The starting design was a 71-residue minibinder that lay with its second and third helices against the target, an Rrf2 family transcriptional regulator from Chloroflexota.

Target sequence: MRVSMKVDYGVRALVDLAQHHGHGPTSSSTVATRQGIPEQYLNQLLALLNRSGIVKSKRGPHGGHMLALSPNDITLTMVMNTLEQQVAPLDCLHNPSDCDLSPACAQREMWRSVEEAFDSVLDSTTIGYLARRQRELSIAKMPLVQVQGLAQL

Starting design: YLEELLEYLKENSKDNKDARMYYLIAQEEYEDYEQYLAHRDEHEEYEEMIEMTYKMSKNMAEEALEILLAQ

A model of the two together, with the target as the first chain:
Amino acid sequence: MRVSMKVDYGVRALVDLAQHHGHGPTSSSTVATRQGIPEQYLNQLLALLNRSGIVKSKRGPHGGHMLALSPNDITLTMVMNTLEQQVAPLDCLHNPSDCDLSPACAQREMWRSVEEAFDSVLDSTTIGYLARRQRELSIAKMPLVQVQGLAQL
Amino acid sequence: YLEELLEYLKENSKDNKDARMYYLIAQEEYEDYEQYLAHRDEHEEYEEMIEMTYKMSKNMAEEALEILLAQ
């Protein structure tokens, strides 16, 4: 299973909004710069997320984008459903009559197990968790000298 | 035109990370376009998505090309 560019960049944008939401709405250009996403593409992703109710927008000079839900309530399943536009990644599993190879019960059983594991991870992973984990990883990357200095303070 | 441009970019963007980013976005949007187009008769709502994905694929592919031509 490969994560699409739109899901990858959508998750990057949502984590960015979660990490910075205490300062009000964030402009798309600011998110694009911080996350390395082409702004035109990011604008399309944010429009989709707004339509689905995950993000809200505010117009005007103080405007921008912000999360419409608690980061802990936004699962990766919600993000994938919004951004992947109803095209199933394994159509053979969902429409066995459309797959020339579907008669293999053991192989189909294995692929269904893979799909279930994938869905379980997406359902249990939230933007809030990723935002918290990202901060933890940033701390773990600090040079040992800096960490020892912080511990002395 | 877009198909030919994407084939060119597949091989010619590998050594430029900015062009490669635009190419990868363009290729993914083009694949989505193909999927929406293939199911068009089953889903009337796909007409908007067909237009949107083709346009984004074209815009990103053209950005990648501009980067390569400027180097």
């Amino acid at each position: 299973m490969r994560v699409s560019m739109k899901v990858d960049y959508g998750v990057r944008a949502l984590v960015d909004l979660a990490q910075h939401h205490g300062h009000g709405p964030t402009s798309s250009s600011t998110v694009a710069t911080r996350q390395g996403i082409p702004e035109q593409y990011l604008n399309q992703l944010l429009a989709l997320l707004n339509r689905s109710g995950i993000v809200k927008s505010k117009r005007g000079p103080h405007g921008g984008h912000m999360l419409a839900l608690s980061p802990n309530d936004i699962t990766l399943t919600m993000v994938m459903n919004t951004l992947e536009q109803q095209v199933a990644p394994l159509d053979c599993l969902h429409n066995p009559s459309d797959c020339d190879l579907s008669p293999a019960c053991a192989q189909r059983e294995m692929w269904r197990s893979v799909e279930e594991a994938f869905d379980s991870v997406l359902d249990s992973t939230t933007i809030g968790y990723l935002a918290r984990r990202q901060r933890e990883l940033s701390i773990a990357k600090m040079p040992l000298v800096q960490v020892q200095g912080l511990a002395q303070l | 035109y877009l198909e030919e441009l994407l084939e060119y970019l597949k091989e010619n963007s590998k050594d430029n990370k900015d062009a490669r980013m635009y190419y990868l976005i363009a290729q993914e949007e083009y694949e989505d376009y193909e999927q929406y187009l293939a199911h068009r008769d089953e889903h009337e709502e796909y007409e908007e998505m067909i237009e949107m994905t083709y346009k984004m694929s074209k815009n990103m592919a053209e950005e990648a090309l501009e980067i390569l031509l400027a180097q």

All structures and effects on binding described here were computed by a predictive model, not measured in a laboratory.

On the binder's second helix, Ile25 rested against target Tyr9, Pro38 and Tyr41, while the acidic Glu28, Glu29 and Asp32 gathered around target Lys6. On its third helix, Met52, Met56 and Met60 lined the target's Pro38 to Gln44 stretch, and Glu48 paired with target Arg51. This design was the first baseline, meaning the best so far, on which replacements were made. Residues below are the binder's unless assigned to the target.

The first design made Met21Gln, where methionine had leaned on target Pro38. Predicted affinity was about the same, and the baseline stayed. Glutamine kept that contact and hydrogen-bonded to target Tyr9 and the Gly36 backbone, perhaps only repaying the cost of taking its amide out of water.

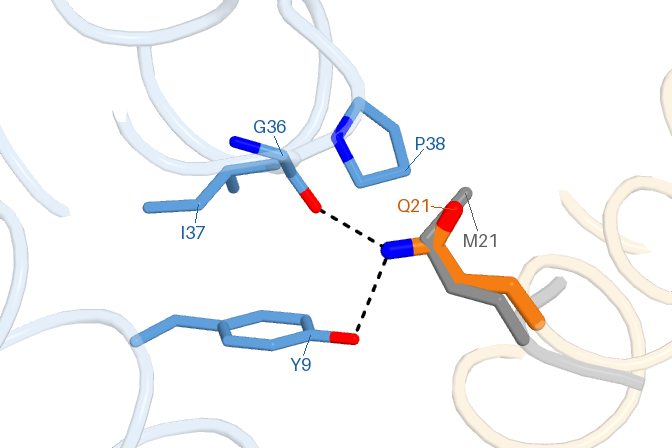
Met21Gln beside target Tyr9, Gly36 and Pro38, with the old side chain gray, the new one orange and target residues blue. The close-ups each come from a single predicted structure, whose polar contacts are dashed; a bond that most other predictions lack is treated as absent in the text.

Glu29Asp, Glu48Asp and Met52Thr shortened the salt-bridge partners of target Lys6 and Arg51 and a methionine touching target Gln44. The design came out behind in the prediction. Both bridges survived and Thr52 met target Leu48, but Met56 lost target Gln40. The contacts gave no clear explanation.

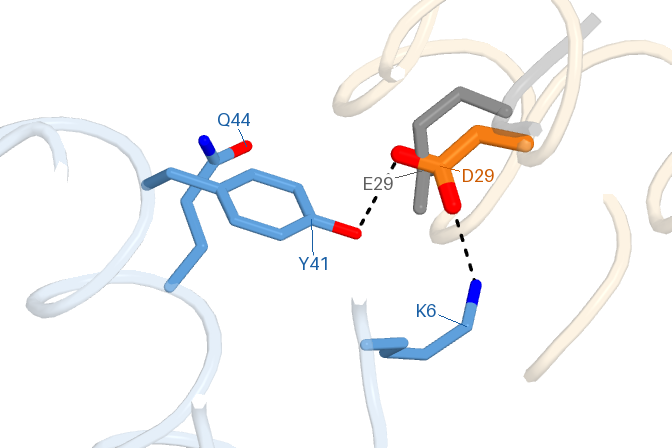
Glu29Asp with target Lys6, Tyr41 and Gln44.

Leu24Lys, Tyr46Phe and Asn59Pro changed residues that had, respectively, touched target Met5, grazed Gln86 and rested on Gln40. They were predicted to impair binding, and the binder could not be placed reliably. Proline may have disrupted the third helix, though its effect was not isolated.

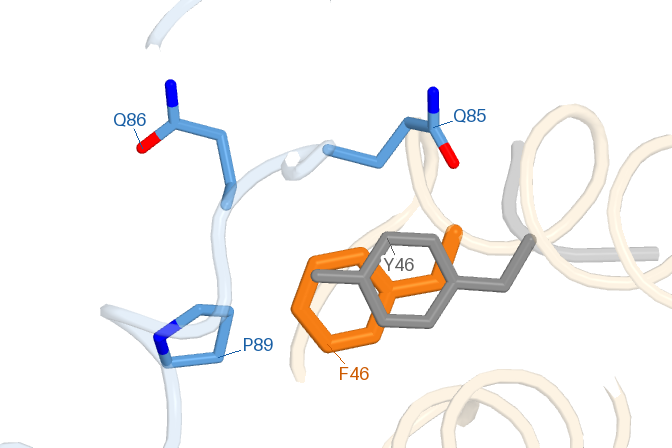
Tyr46Phe with target Gln85, Gln86 and Pro89.

Tyr46Trp alone enlarged the ring that had grazed target Gln86. It came out level in the prediction and was not kept. Tryptophan reached target Val87, a contact that apparently added little.

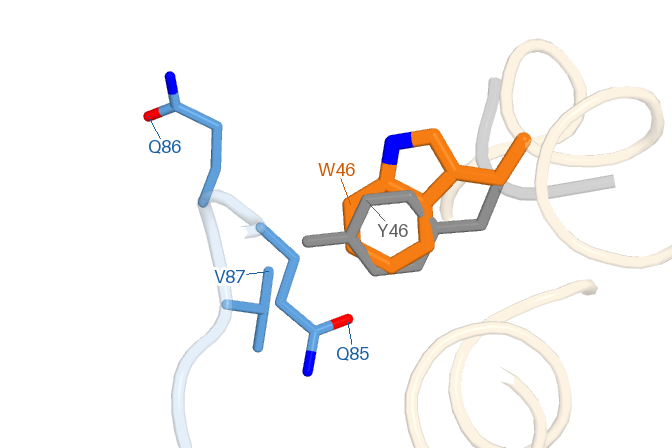
Tyr46Trp with target Gln85, Gln86 and Val87.

Met21Gly and Tyr22Glu replaced two side chains covering target Pro38, while Glu48Trp replaced the partner of target Arg51. Predicted affinity fell sharply, leaving no dependable pose. Uncovering the proline, losing the salt bridge and loosening a helix with glycine could each have contributed.

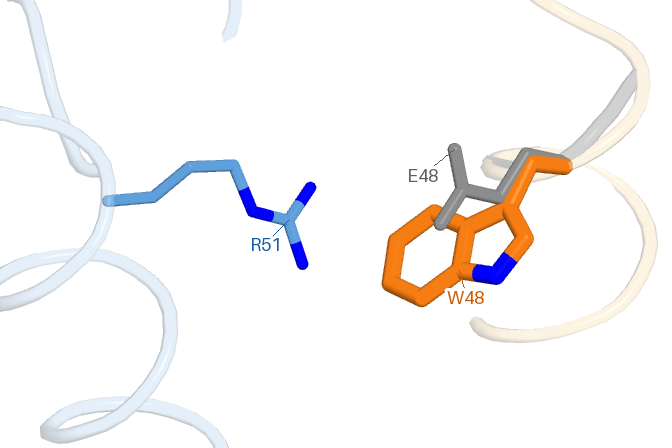
Glu48Trp near target Arg51, with the variant laid onto the baseline's pose.

The next design combined Ile25Thr, facing target Tyr9, Pro38 and Tyr41, with Glu28Tyr and Met60Ile. Glu28 had hydrogen-bonded to the backbone of target Met5 and Lys6, and Met60 had touched target Pro38 and Gln40. It was expected to be a weaker binder, with uncertain placement. Threonine plausibly offered the target's rings too little nonpolar surface, and tyrosine was an unlikely stand-in for a carboxylate.

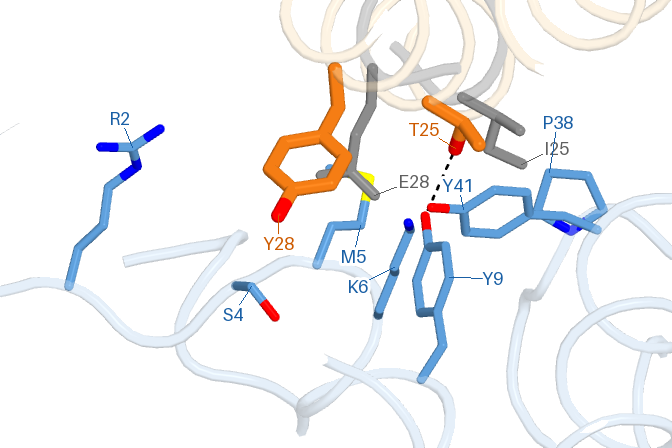
Glu28Tyr and Ile25Thr with target Met5, Lys6, Tyr9, Pro38 and Tyr41.

Glu28Phe, Glu48Asp and Asn59Tyr altered the same backbone-binding glutamate, the bridge to target Arg51 and a contact with target Gln40. The set was predicted to destabilize the complex. No trustworthy pose emerged, but a phenyl ring cannot make Glu28's hydrogen bonds, which suggested one cause.

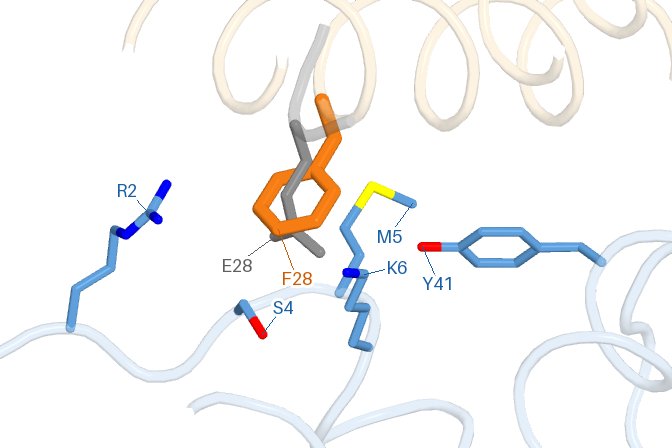
Glu28Phe with target Ser4, Met5 and Lys6.

Glu28Gly and Glu29Leu replaced two acids engaging target Lys6, one through its backbone and one through its charge, and Asn59Met changed a neighbor of target Gln40. This design came out far behind in the prediction and had no settled pose. Removing both polar attachments at once was a likely reason.

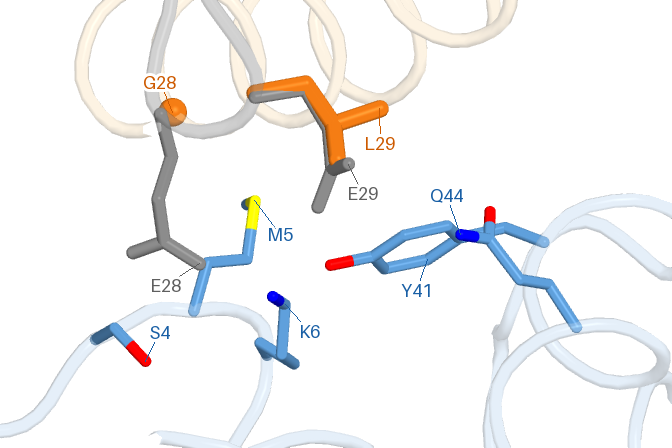
Glu28Gly and Glu29Leu with target Met5, Lys6 and Tyr41.

Asp32Ser replaced another salt-bridge partner of target Lys6, alongside Tyr1Gly and Leu69Glu at positions with no lasting target contact. Predicted affinity rose, and all three entered the baseline. None of the new residues touched the target consistently, so the contacts did not explain the gain. Asp32's bridge seemed dispensable, perhaps because Glu29 already paired with that lysine.

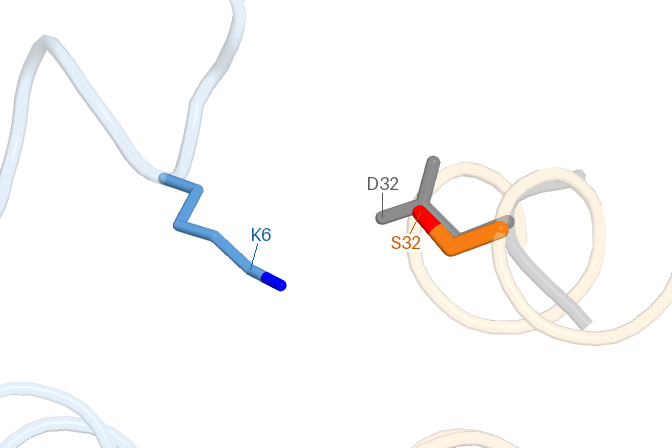
Asp32Ser beside target Lys6.

On this baseline, Glu28Gln, Glu29Tyr and Tyr36Phe were tried together. Glu28 still held the target backbone, Glu29 engaged target Lys6, Tyr41 and now Gln44, and Tyr36 lay on target Val87. The design was expected to be a much weaker binder, and its position was unresolved. With Asp32 already gone, losing both remaining acids near target Lys6 probably mattered.

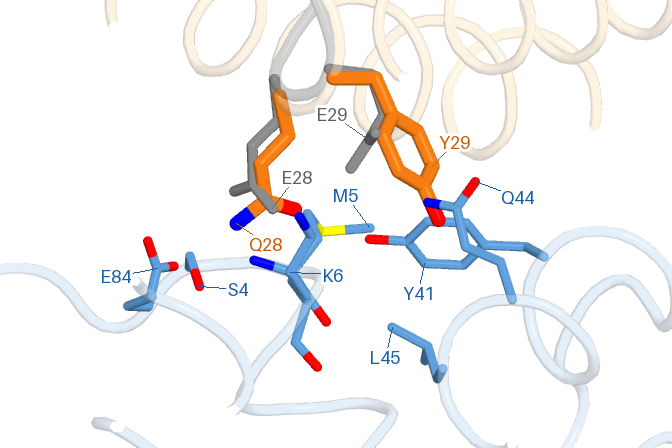
Glu28Gln and Glu29Tyr near target Met5, Lys6, Tyr41 and Gln44, with the variant laid onto the baseline's pose.

Tyr22Leu, Tyr36Phe and Glu48Lys changed the residues meeting target Pro38, Val87 and Arg51, respectively. They were predicted to impair binding. Leu22 kept its contact and Phe36 spread over target Gln85 to Val87, but Lys48 found no steady partner. Reversing the charge opposite the arginine was a plausible cost that the added packing did not offset.

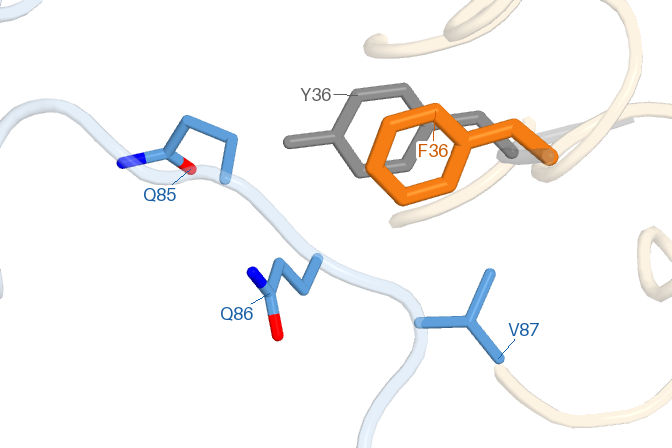
Tyr36Phe with target Gln85, Gln86 and Val87.

Glu28Gln, at the target's Met5 and Lys6 backbone, returned with Tyr36Trp, by target Val87, and Met52Asn, where methionine had covered target Gln44 and Leu48. Predicted affinity fell. Gln28 bonded to the target's Met5 backbone and Tyr41 but no longer to Lys6. Trp36 spanned target Gln85 to Val87, Asn52 made no lasting contact, and Glu48's salt bridge disappeared. Losses on either helix could have been responsible.

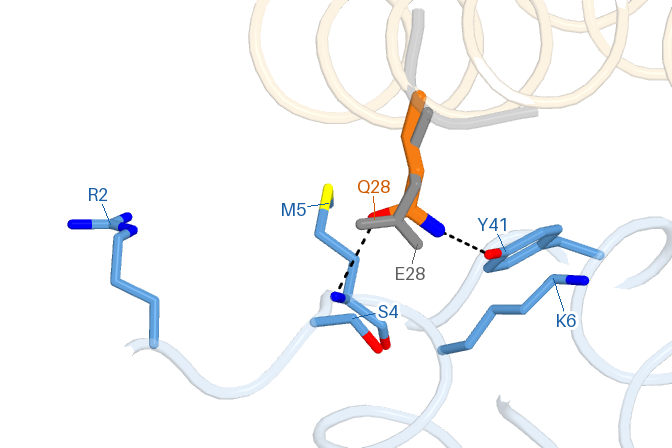
Glu28Gln with target Met5, Lys6 and Tyr41.

Another design joined Glu28Phe, at that backbone site, to Met52Leu and Met56Trp, whose methionines together had covered target Gln40, Tyr41, Gln44 and Leu48. It was predicted to destabilize the complex greatly, and no reliable arrangement was found. Beyond the loss of the carboxylate, rigid tryptophan may have crowded a surface that flexible methionine could follow.

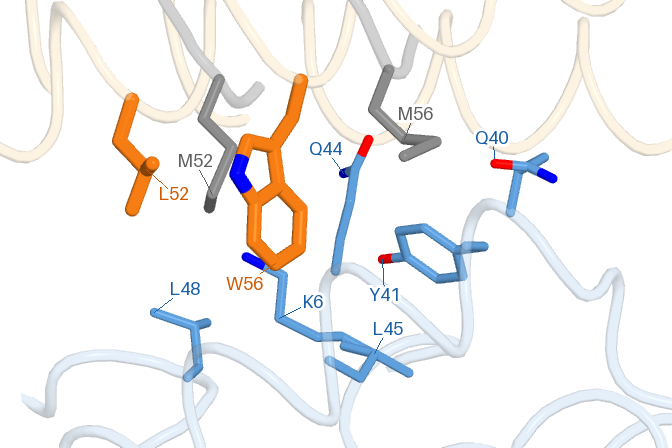
Met56Trp and Met52Leu with target Gln40, Tyr41, Gln44 and Leu48.

Met60Gln alone replaced a side chain resting on target Gln40. The design came out behind in the prediction. Glutamine only brushed target Pro38, Gln40 and Tyr41, and both Met56 and Asn59 lost target Gln40, although Met49 gained target Gln85. Methionine's nonpolar chain seemed to help seat this end of the helix.

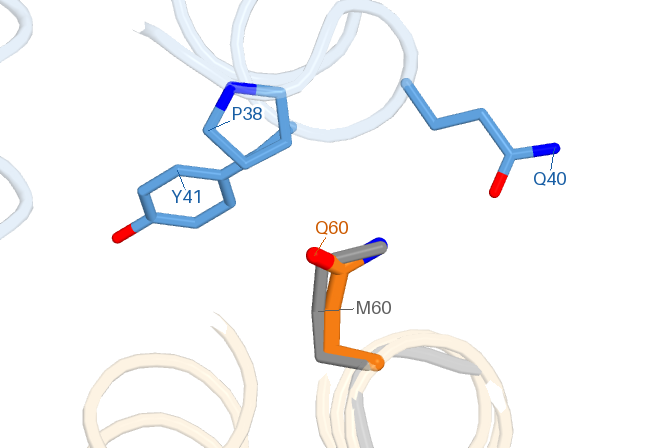
Met60Gln with target Pro38, Gln40 and Tyr41.

Met21Arg, where methionine now touched target Tyr9 and Pro38, came with Glu28Met and Glu29Gln at the acids engaging target Lys6. Predicted affinity dropped steeply, without a credible pose. Neutralizing both acids was again a likely cause, though arginine might have added its own penalty.

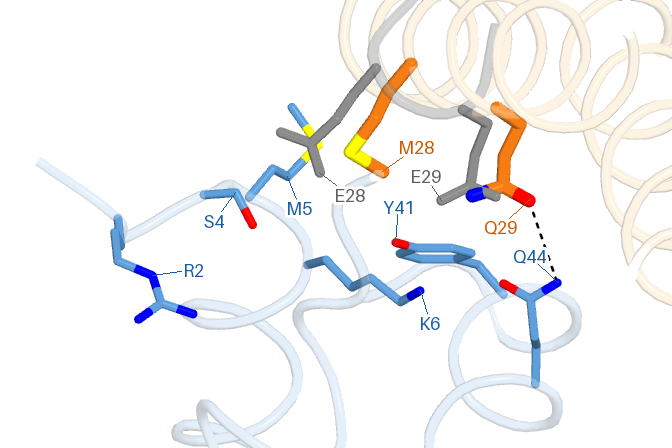
Glu28Met and Glu29Gln with target Arg2, Met5, Lys6 and Tyr41.

Met21Tyr, Tyr46Leu and Met52His changed a contact with target Tyr9 and Pro38, a glancing one with target Val87, and packing against target Gln44 and Leu48. They were predicted to impair binding severely, and the new contacts could not be assigned. Rings may have fitted poorly where either methionine had been.

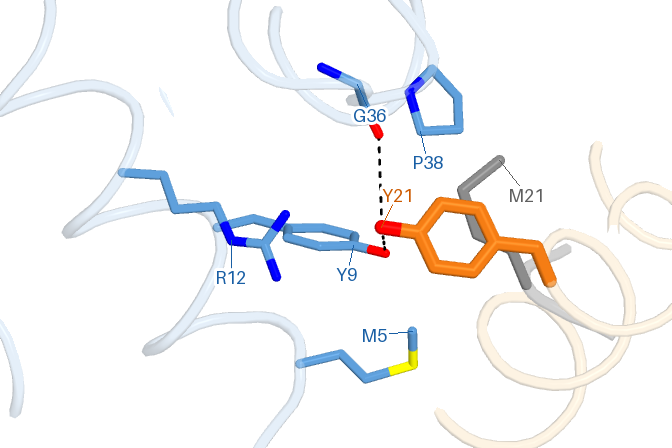
Met21Tyr with target Tyr9, Arg12 and Pro38.

Met21Gln was then tried alone on the current baseline, at the methionine lying on target Tyr9 and Pro38. It was predicted to improve binding and was carried forward. Glutamine hydrogen-bonded to target Tyr9 and kept Pro38, and the binder shifted. Tyr22 gained a hydrogen bond to the target's Gln40 backbone and Glu29 one to target Tyr41, while Leu24 left target Met5, Met52 left target Gln44, and Glu28 lost its bond to target Lys6. Since this replacement had earlier been neutral, its benefit appeared to depend on the intervening changes, perhaps through the new seating.

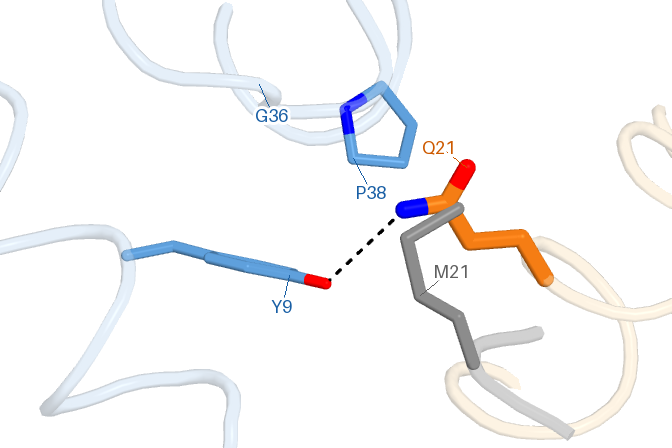
Met21Gln with target Tyr9, Gly36 and Pro38.

Ile25Met replaced the branched side chain set among target Tyr9, Pro38 and Tyr41. The design was expected to be a far weaker binder and could not be positioned with confidence. Both residues are hydrophobic, so this patch probably needed isoleucine's compact shape as well.

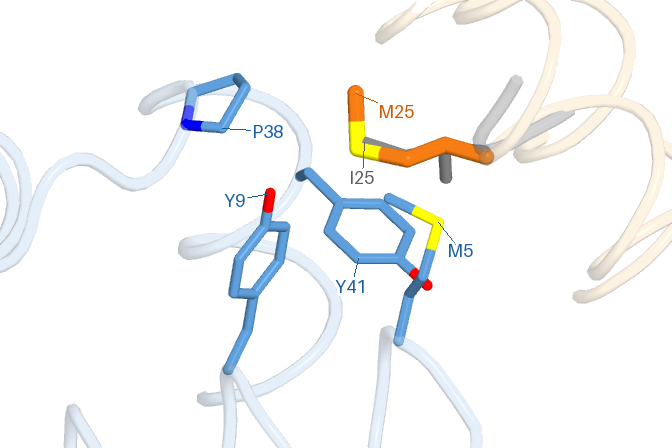
Ile25Met with target Met5, Tyr9, Pro38 and Tyr41.

The best design overall carried Tyr1Gly, Met21Gln, Asp32Ser and Leu69Glu. It came out far ahead of the start in the prediction, with a confidently modelled interface.

Final design: GLEELLEYLKENSKDNKDARQYYLIAQEEYESYEQYLAHRDEHEEYEEMIEMTYKMSKNMAEEALEILEAQ

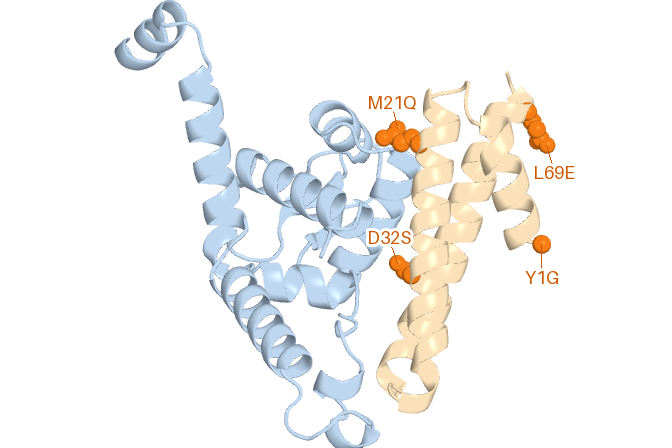
The whole final complex, with the target pale blue, the binder pale orange and side chains that differ from the start as orange spheres.

For this target, the predictions favored a closely fitted nonpolar patch bordered by polar partners. Ile25 against target Tyr9, Pro38 and Tyr41 had the clearest support, and single replacements also favored methionine over glutamine at 60 and, in the later baseline, glutamine at 21 to bond with target Tyr9. Combined replacements pointed, less directly, to glutamates at 28, 29 and 48. In the final complex these paired with target Arg2, Lys6 and Arg51, respectively, and Glu28 also held the target's Met5 backbone. Similar evidence supported flexible methionines at 52 and 56, along the target helix bearing Tyr41, Gln44 and Leu48.

The predictions went against designs that removed Glu28, especially together with Glu29, reversed the charge at 48, put rings at 52 or 56, or placed proline in the third helix. Larger rings facing target Gln85 to Val87 brought no evident predicted gain, and an acid at 32 was not needed.